The target was a transcobalamin-like C-terminal domain-containing protein from Bacilli: MKKWLFLMSASATLVACGTEATETAESINQANDLIEVTINVAVDGETIEDGSITSNVEEDAVLFDVMEASFDVEDEDGFITAINGYEQDEDANKYWLFDLNGEMAPVGAQDLELSDGDVVDFNLEELE

The starting binder was a nanobody, numbered sequentially like the target: QVQLQESGGGLVQAGGSLRLSCAASGTISILLLSGWYRQAPGKERELVASIDVRGGTDYADSVKGRFTISRDNAKNTVYLQMNSLKPEDTAVYYCAVDDYRSGRYRGDFDYWGQGTQVTVSS

The two are predicted to dock like this:
Amino acid sequence: MKKWLFLMSASATLVACGTEATETAESINQANDLIEVTINVAVDGETIEDGSITSNVEEDAVLFDVMEASFDVEDEDGFITAINGYEQDEDANKYWLFDLNGEMAPVGAQDLELSDGDVVDFNLEELE
Amino acid sequence: QVQLQESGGGLVQAGGSLRLSCAASGTISILLLSGWYRQAPGKERELVASIDVRGGTDYADSVKGRFTISRDNAKNTVYLQMNSLKPEDTAVYYCAVDDYRSGRYRGDFDYWGQGTQVTVSS
Repeated sequence: MKKWLFLMSASATLVACGTEATETAESINQANDLIEVTINVAVDGETIEDGSITSNVEEDAVLFDVMEASFDVEDEDGFITAINGYEQDEDANKYWLFDLNGEMAPVGAQDLELSDGDVVDFNLEELE
Repeated sequence: QVQLQESGGGLVQAGGSLRLSCAASGTISILLLSGWYRQAPGKERELVASIDVRGGTDYADSVKGRFTISRDNAKNTVYLQMNSLKPEDTAVYYCAVDDYRSGRYRGDFDYWGQGTQVTVSS
């Protein structure tokens, strides 16, 4: 009986709980290597329903992958053609473009690696 | 592949004007960035003007107020209006573009024209 109580206090449960808590703390510490990014999605300059998110992603995450994880995205070879059912329309000269930190993005979404604090603004817009 | 054809170069007297055109053809989606560069003999190629897909422009200090870049997206054509030309503007002028589908930004544009000569006599 006394040995059983020490095994129940060994409560590998206590050790396992301690181990699980330690492992959880370590997992939380690994998650603290995440970066925070903000993504806004608009049509003709107006943010769509569920179009504004803040996401915690891996350091150097690729924007295209974050978009696929966060929205209903259609693409052609990594070039986004629809977001949440809003499709670009070449006959109307309307395209999905995005800005990075207030400036027009220099690369496509599949080539953009994100940094902490990045703000990405997608807009479906008519080009003049 | 995108092909660029410059036109509108030539000989002009100082104080005169020229308009350069750059027609893009081939497999094009949209032009994210278009630019005009120039290279005088014995000098490095320099940016003269650029225009982005939304009409935002940038100019070399030496041409501000004299040159105007514009584009016609329906024709995939970029223009450079050059006014008040000086002998120092004499160079080969090159058109350059980045297409939407080129995918990777670099220090140089993806596609370049063959160049058109502009000669400004004093």

The site combined greasy target side chains (F79, Y95, L97, M104, V107, L127) with acidic ones (E76, D99, E125), and the binder's three CDR loops all reached it. Every structure and outcome here was computed, not measured. Each mutant was compared with its parent, the best design up to then. Edits always refer to the binder.

The first edit, Y105->F, changed a CDR3 tyrosine that rested on target V107. Applied to the parent, it was predicted to be binding-neutral, so the parent stayed. The phenylalanine lay against target P106 and L112 instead, suggesting that the hydroxyl was dispensable.

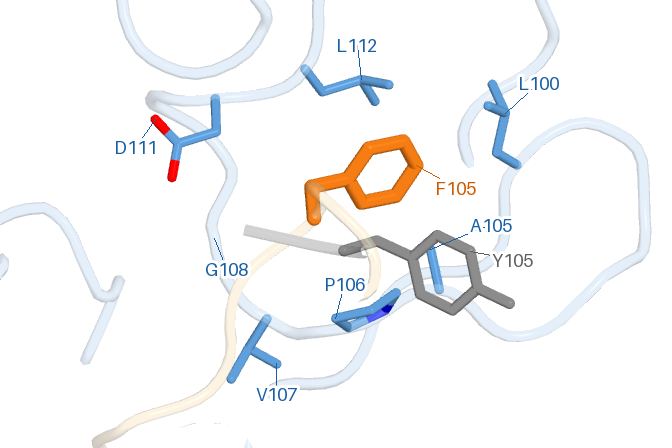
Y105->F near target P106, V107 and L112, with the old side chain gray, the new one orange and target residues blue. Dashes in these pictures mark polar contacts in a single prediction; the description keeps to bonds found in a majority of the models.

L32->I altered a CDR1 leucine that only grazed target L97 and M104. As a result, predicted affinity increased, and this mutant became the parent. Isoleucine made no closer contact, so any benefit was probably indirect. Binder Y100 gained a hydrogen bond to target Q88 and binder Y105 reached target A105, while framework N73 lost its bond to the target's E128 backbone.

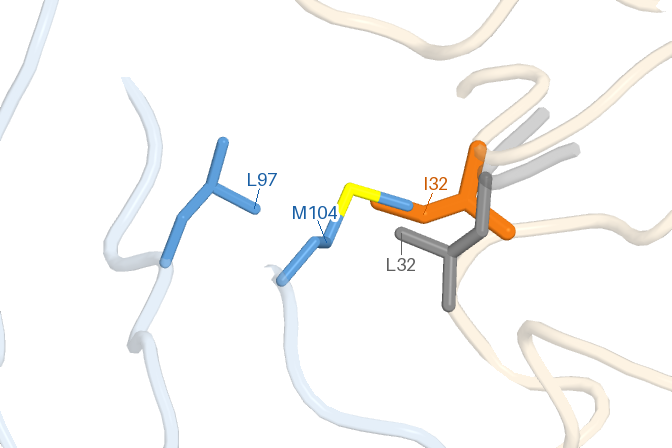
L32->I beside target L97 and M104.

S29->L replaced a CDR1 serine at the fringe of target E90 and Y95. The mutant behaved as a weaker binder in the model and was dropped. Leucine remained peripheral, but binder G103 lost its backbone hydrogen bond to target G108, and binder R106 left target P106. The local contacts did not explain these CDR3 losses.

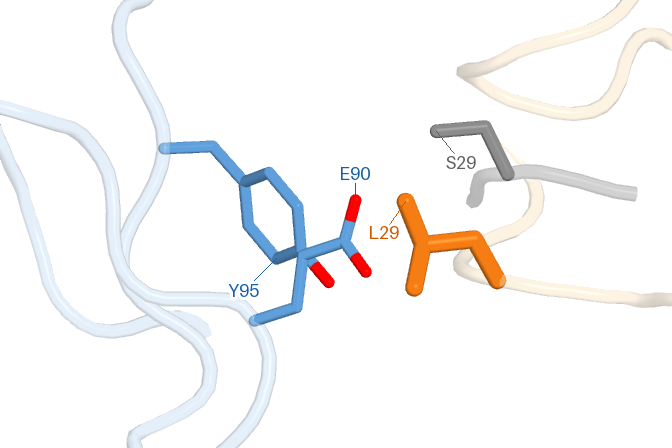
S29->L beside target E90 and Y95.

V53->N changed a CDR2 valine packed against target L127. With the parent as the baseline, it sharply lowered predicted affinity, and no reliable complex emerged. Asparagine is close to valine in size, so the likely problem was a polar amide against a greasy surface.

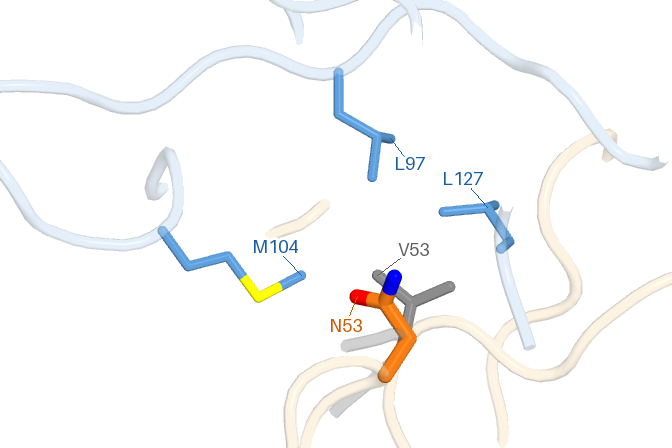
V53->N among target L97, M104 and L127.

R54->G/Y105->Q/R106->Y spanned CDR2 and CDR3. Binder R54 had lain on target L97 and formed salt bridges with target D99 and E125. Y105 had covered target A105 through G108, and R106 had touched target P106 and bonded to the target's M104 backbone. With these edits, the binder was predicted to hold far less firmly and found no dependable placement. Losing either the salt bridges or the ring at 105 could have been responsible.

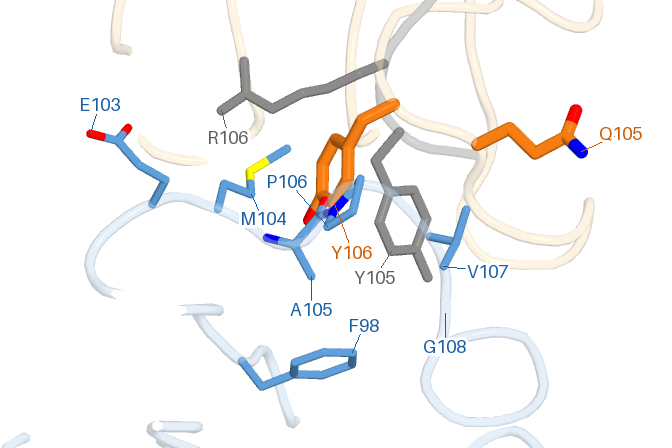
Y105->Q/R106->Y laid onto the parent's pose, near target M104 through G108.

S29->G/R54->I/R104->K replaced the same salt-bridging arginine, the peripheral serine and a CDR3 arginine that skimmed target P106 and V107. Applied to the parent, the set strongly disfavored binding in the model, leaving the complex uncertain. Isoleucine cannot pair with carboxylates, which made R54 the natural suspect, although it was never edited alone.

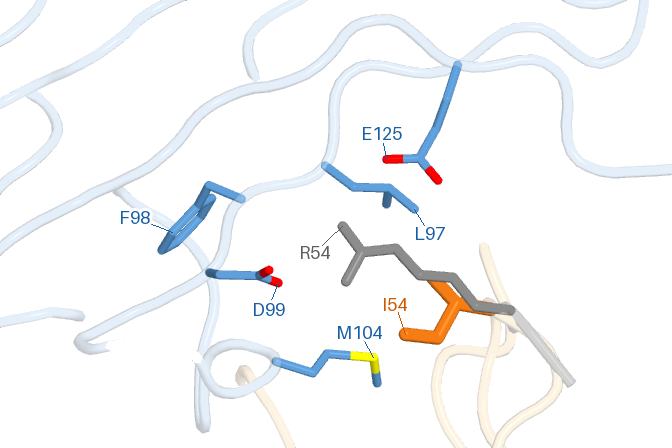
R54->I laid onto the parent's pose, near target L97, D99 and E125.

Y100->V shortened a CDR3 tyrosine that touched target F79 and L97 and hydrogen-bonded to target Q88 and the W96 backbone. Predicted affinity decreased as a result, and the parent was kept. Valine met target F79 and Y95 but could make neither bond, a loss that apparently went uncompensated in this mutant.

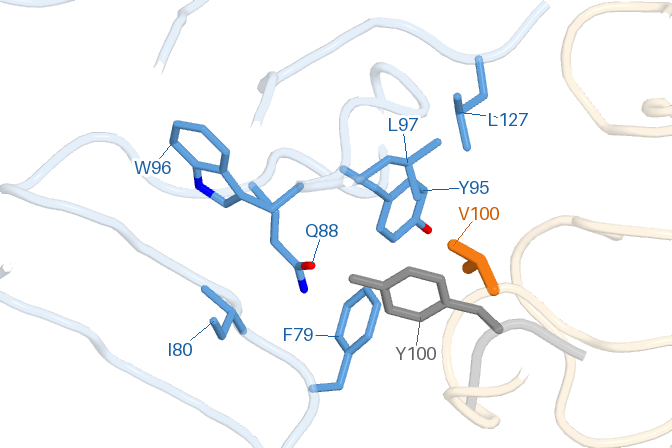
Y100->V among target F79, Q88, Y95, W96 and L97.

I30->L/Y100->A/R106->Y changed that tyrosine again, along with a CDR1 isoleucine on target Y95 and L127 and the arginine on target M104 and P106. The mutant behaved as an improved binder in the model and became the parent. The pose shifted: L30 added target F79 to its partners, A100 also touched F79, and Y106 merely brushed target P106. Binder S29 and N73 gained hydrogen bonds to target E76 and N93, respectively, and V53 reached target L97, though binder R101 lost its salt bridge to target E76. The new fit may have made up for the missing tyrosine, but no single edit could be credited.

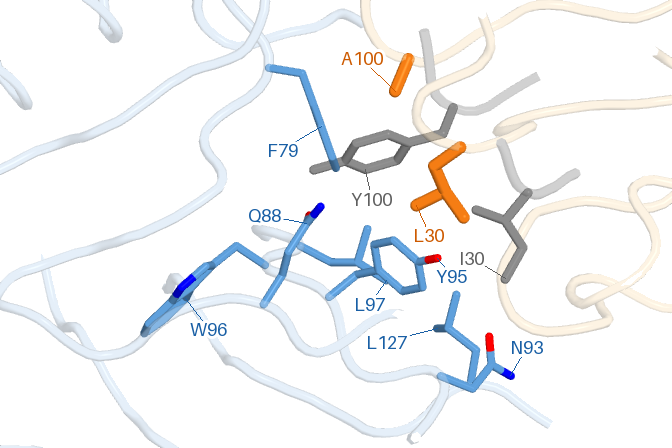
I30->L/Y100->A near target F79, Y95, L97 and L127.

L30->F/V53->K/G103->N altered the leucine on target F79, Y95 and L127, the valine on target L97, M104 and L127, and a CDR3 glycine lightly touching target V107, G108 and D111. Against the parent, the set greatly lowered predicted affinity and gave no trustworthy pose. A charge at greasy position 53 was a plausible cause, as were crowding at 30 and reduced backbone freedom at 103.

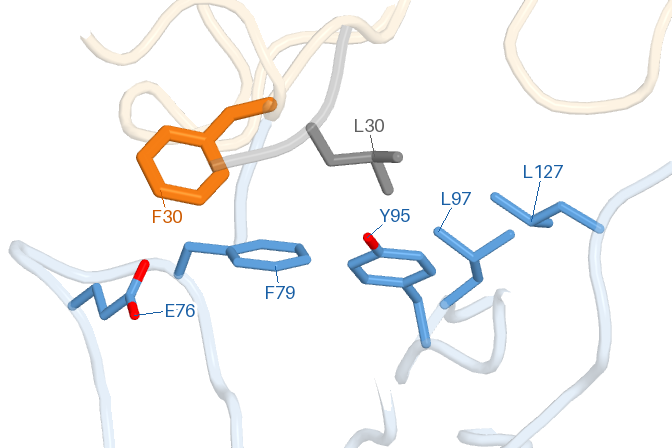
L30->F laid onto the parent's pose, near target F79, Y95 and L127.

R104->G/Y105->R/Y106->T rewrote a stretch of CDR3. Y105 had rested on target P106 and V107, while R104 and Y106 had only skirted target D111 and P106, respectively. With these edits, the binder was expected to hold less firmly, so they were discarded. The pose moved, G104 and R105 made only glancing contacts, and T106 made no lasting one. Losing the ring at 105 probably contributed, since it had supplied this stretch's firm packing.

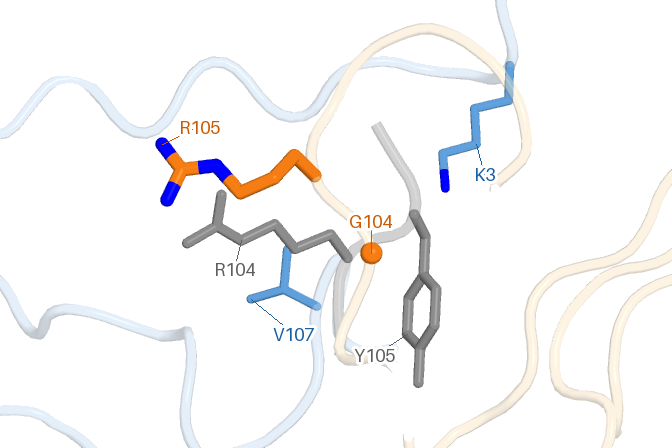
R104->G/Y105->R near target K3 and V107, with the old binder laid onto the new pose.

D98->N neutralized a CDR3 aspartate that had no consistent contact with the target. Applied to the parent, it favored binding in the model and was carried forward. Asparagine also stayed clear of the target, yet binder R101 regained its salt bridge to target E76, Y105 reached target A105, and Y106 settled on target M104. Removing a negative charge may have eased repulsion from this acidic target or let the loop sit differently.

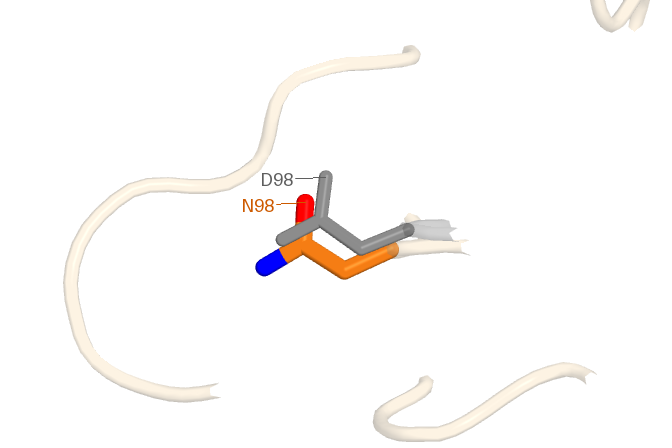
D98->N, with no target residue close enough to be drawn.

I28->V/S29->L/G103->K changed an isoleucine with no regular target partner, a serine now bonded to target E76 and resting on F79, and a glycine whose backbone bonded to that of target G108. Predicted affinity held about level, and the parent stayed. V28 remained out of contact, L29 leaned on target E76, and K103 only grazed target V107 and D111. The contacts did not show what offset the lost hydrogen bonds.

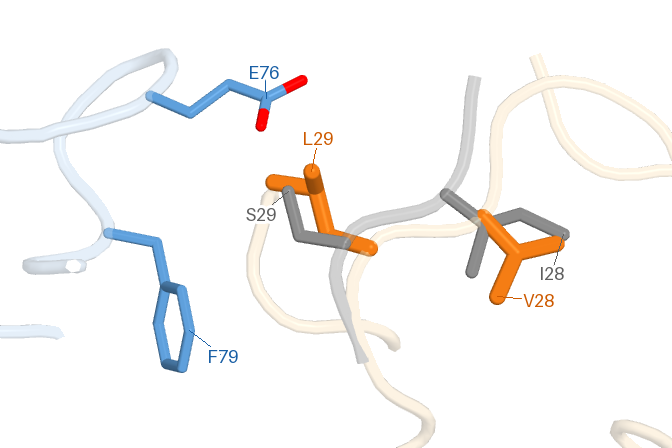
I28->V/S29->L near target E76 and F79.

G103->K alone replaced the glycine bonded to target G108. This mutant behaved as a compromised binder in the model and was set aside. Lysine again lost the backbone bond and formed no salt bridge with target D111. Binder S29 and R101 also let go of target E76, and V53 left target M104. Glycine probably suited this close backbone approach, though the preceding mutant suggested that other edits could mask its loss.

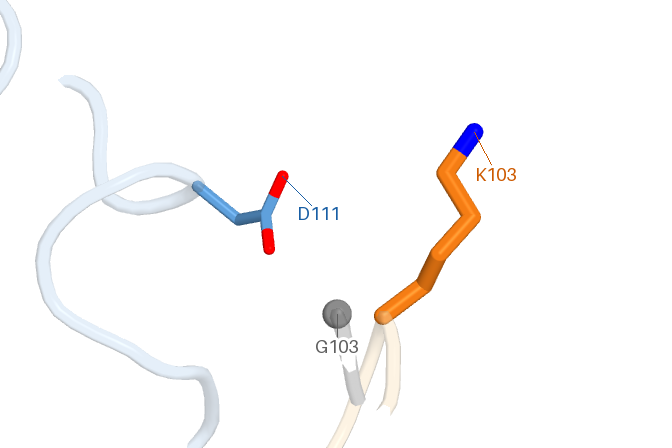
G103->K beside target D111.

V53->W enlarged the valine nestled among target L97, M104 and L127. Relative to the parent, it lowered predicted affinity and was not kept. Tryptophan retained target L97 and M104 but lost L127, while binder R54 left target L97 and Y106 left target M104. New hydrogen bonds elsewhere did not compensate. The ring was suitably greasy but probably too bulky.

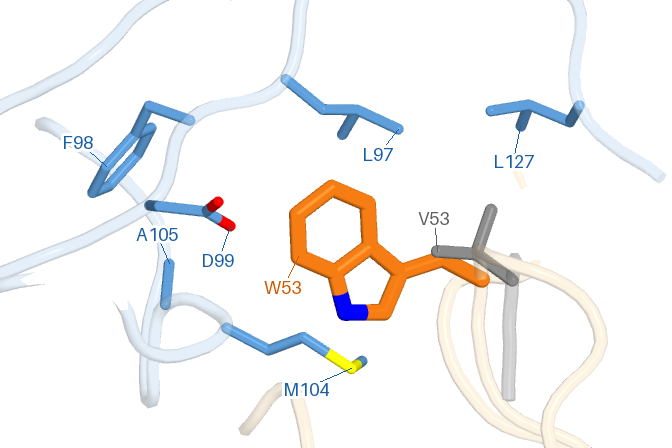
V53->W among target L97, M104 and L127.

Y105->D replaced the tyrosine that lay along target A105 through G108 and bonded backbone to backbone with target P106. With this edit, the binder was predicted to hold far less firmly, and the parent stood. Aspartate scarcely reached target P106 and V107, and binder S29 and R101 lost their bonds to target E76. Trading a broad ring for a short, charged group likely cost packing and added repulsion.

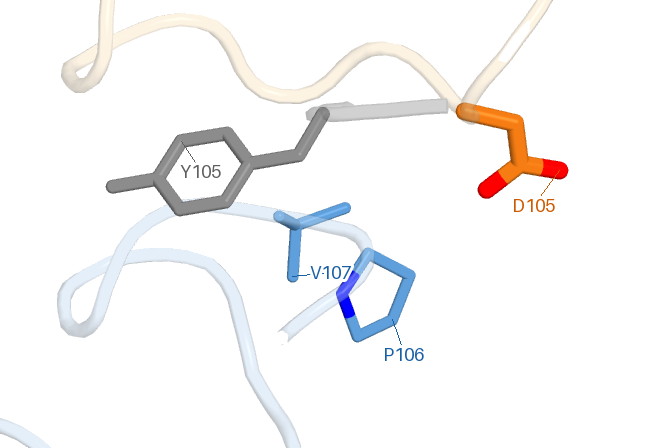
Y105->D near target P106 and V107, with the old binder laid onto the new pose.

The best design overall carried I30->L/L32->I/D98->N/Y100->A/R106->Y and was predicted to bind far better than the start, with a confidently modelled interface: QVQLQESGGGLVQAGGSLRLSCAASGTISLLILSGWYRQAPGKERELVASIDVRGGTDYADSVKGRFTISRDNAKNTVYLQMNSLKPEDTAVYYCAVNDARSGRYYGDFDYWGQGTQVTVSS

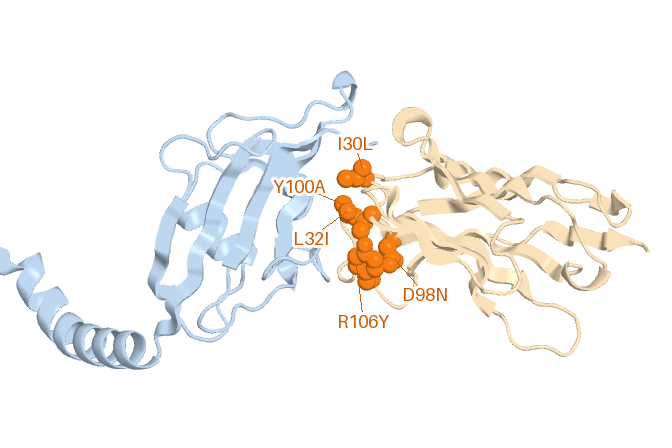
The final complex, with the target pale blue, the binder pale orange and side chains that differ from the start as orange spheres.

For this target, the predictions favored aliphatic side chains on the greasy patch: leucine at binder position 30 against target F79, Y95 and L127, and compact valine at 53 against target L97, M104 and L127. They favored an aromatic ring at 105 and glycine at 103 along the target's A105 to G108 loop. Binder R54 paired with target D99 and E125, and binder R101 and S29 with target E76, although neither arginine was tested alone. Isoleucine at 32 and asparagine at 98 seemed to help indirectly, while alanine at 100 was favored only alongside other edits. The predictions argued against polar or bulky side chains at 53, against removing R54, and against replacing the ring at 105, especially with an acid.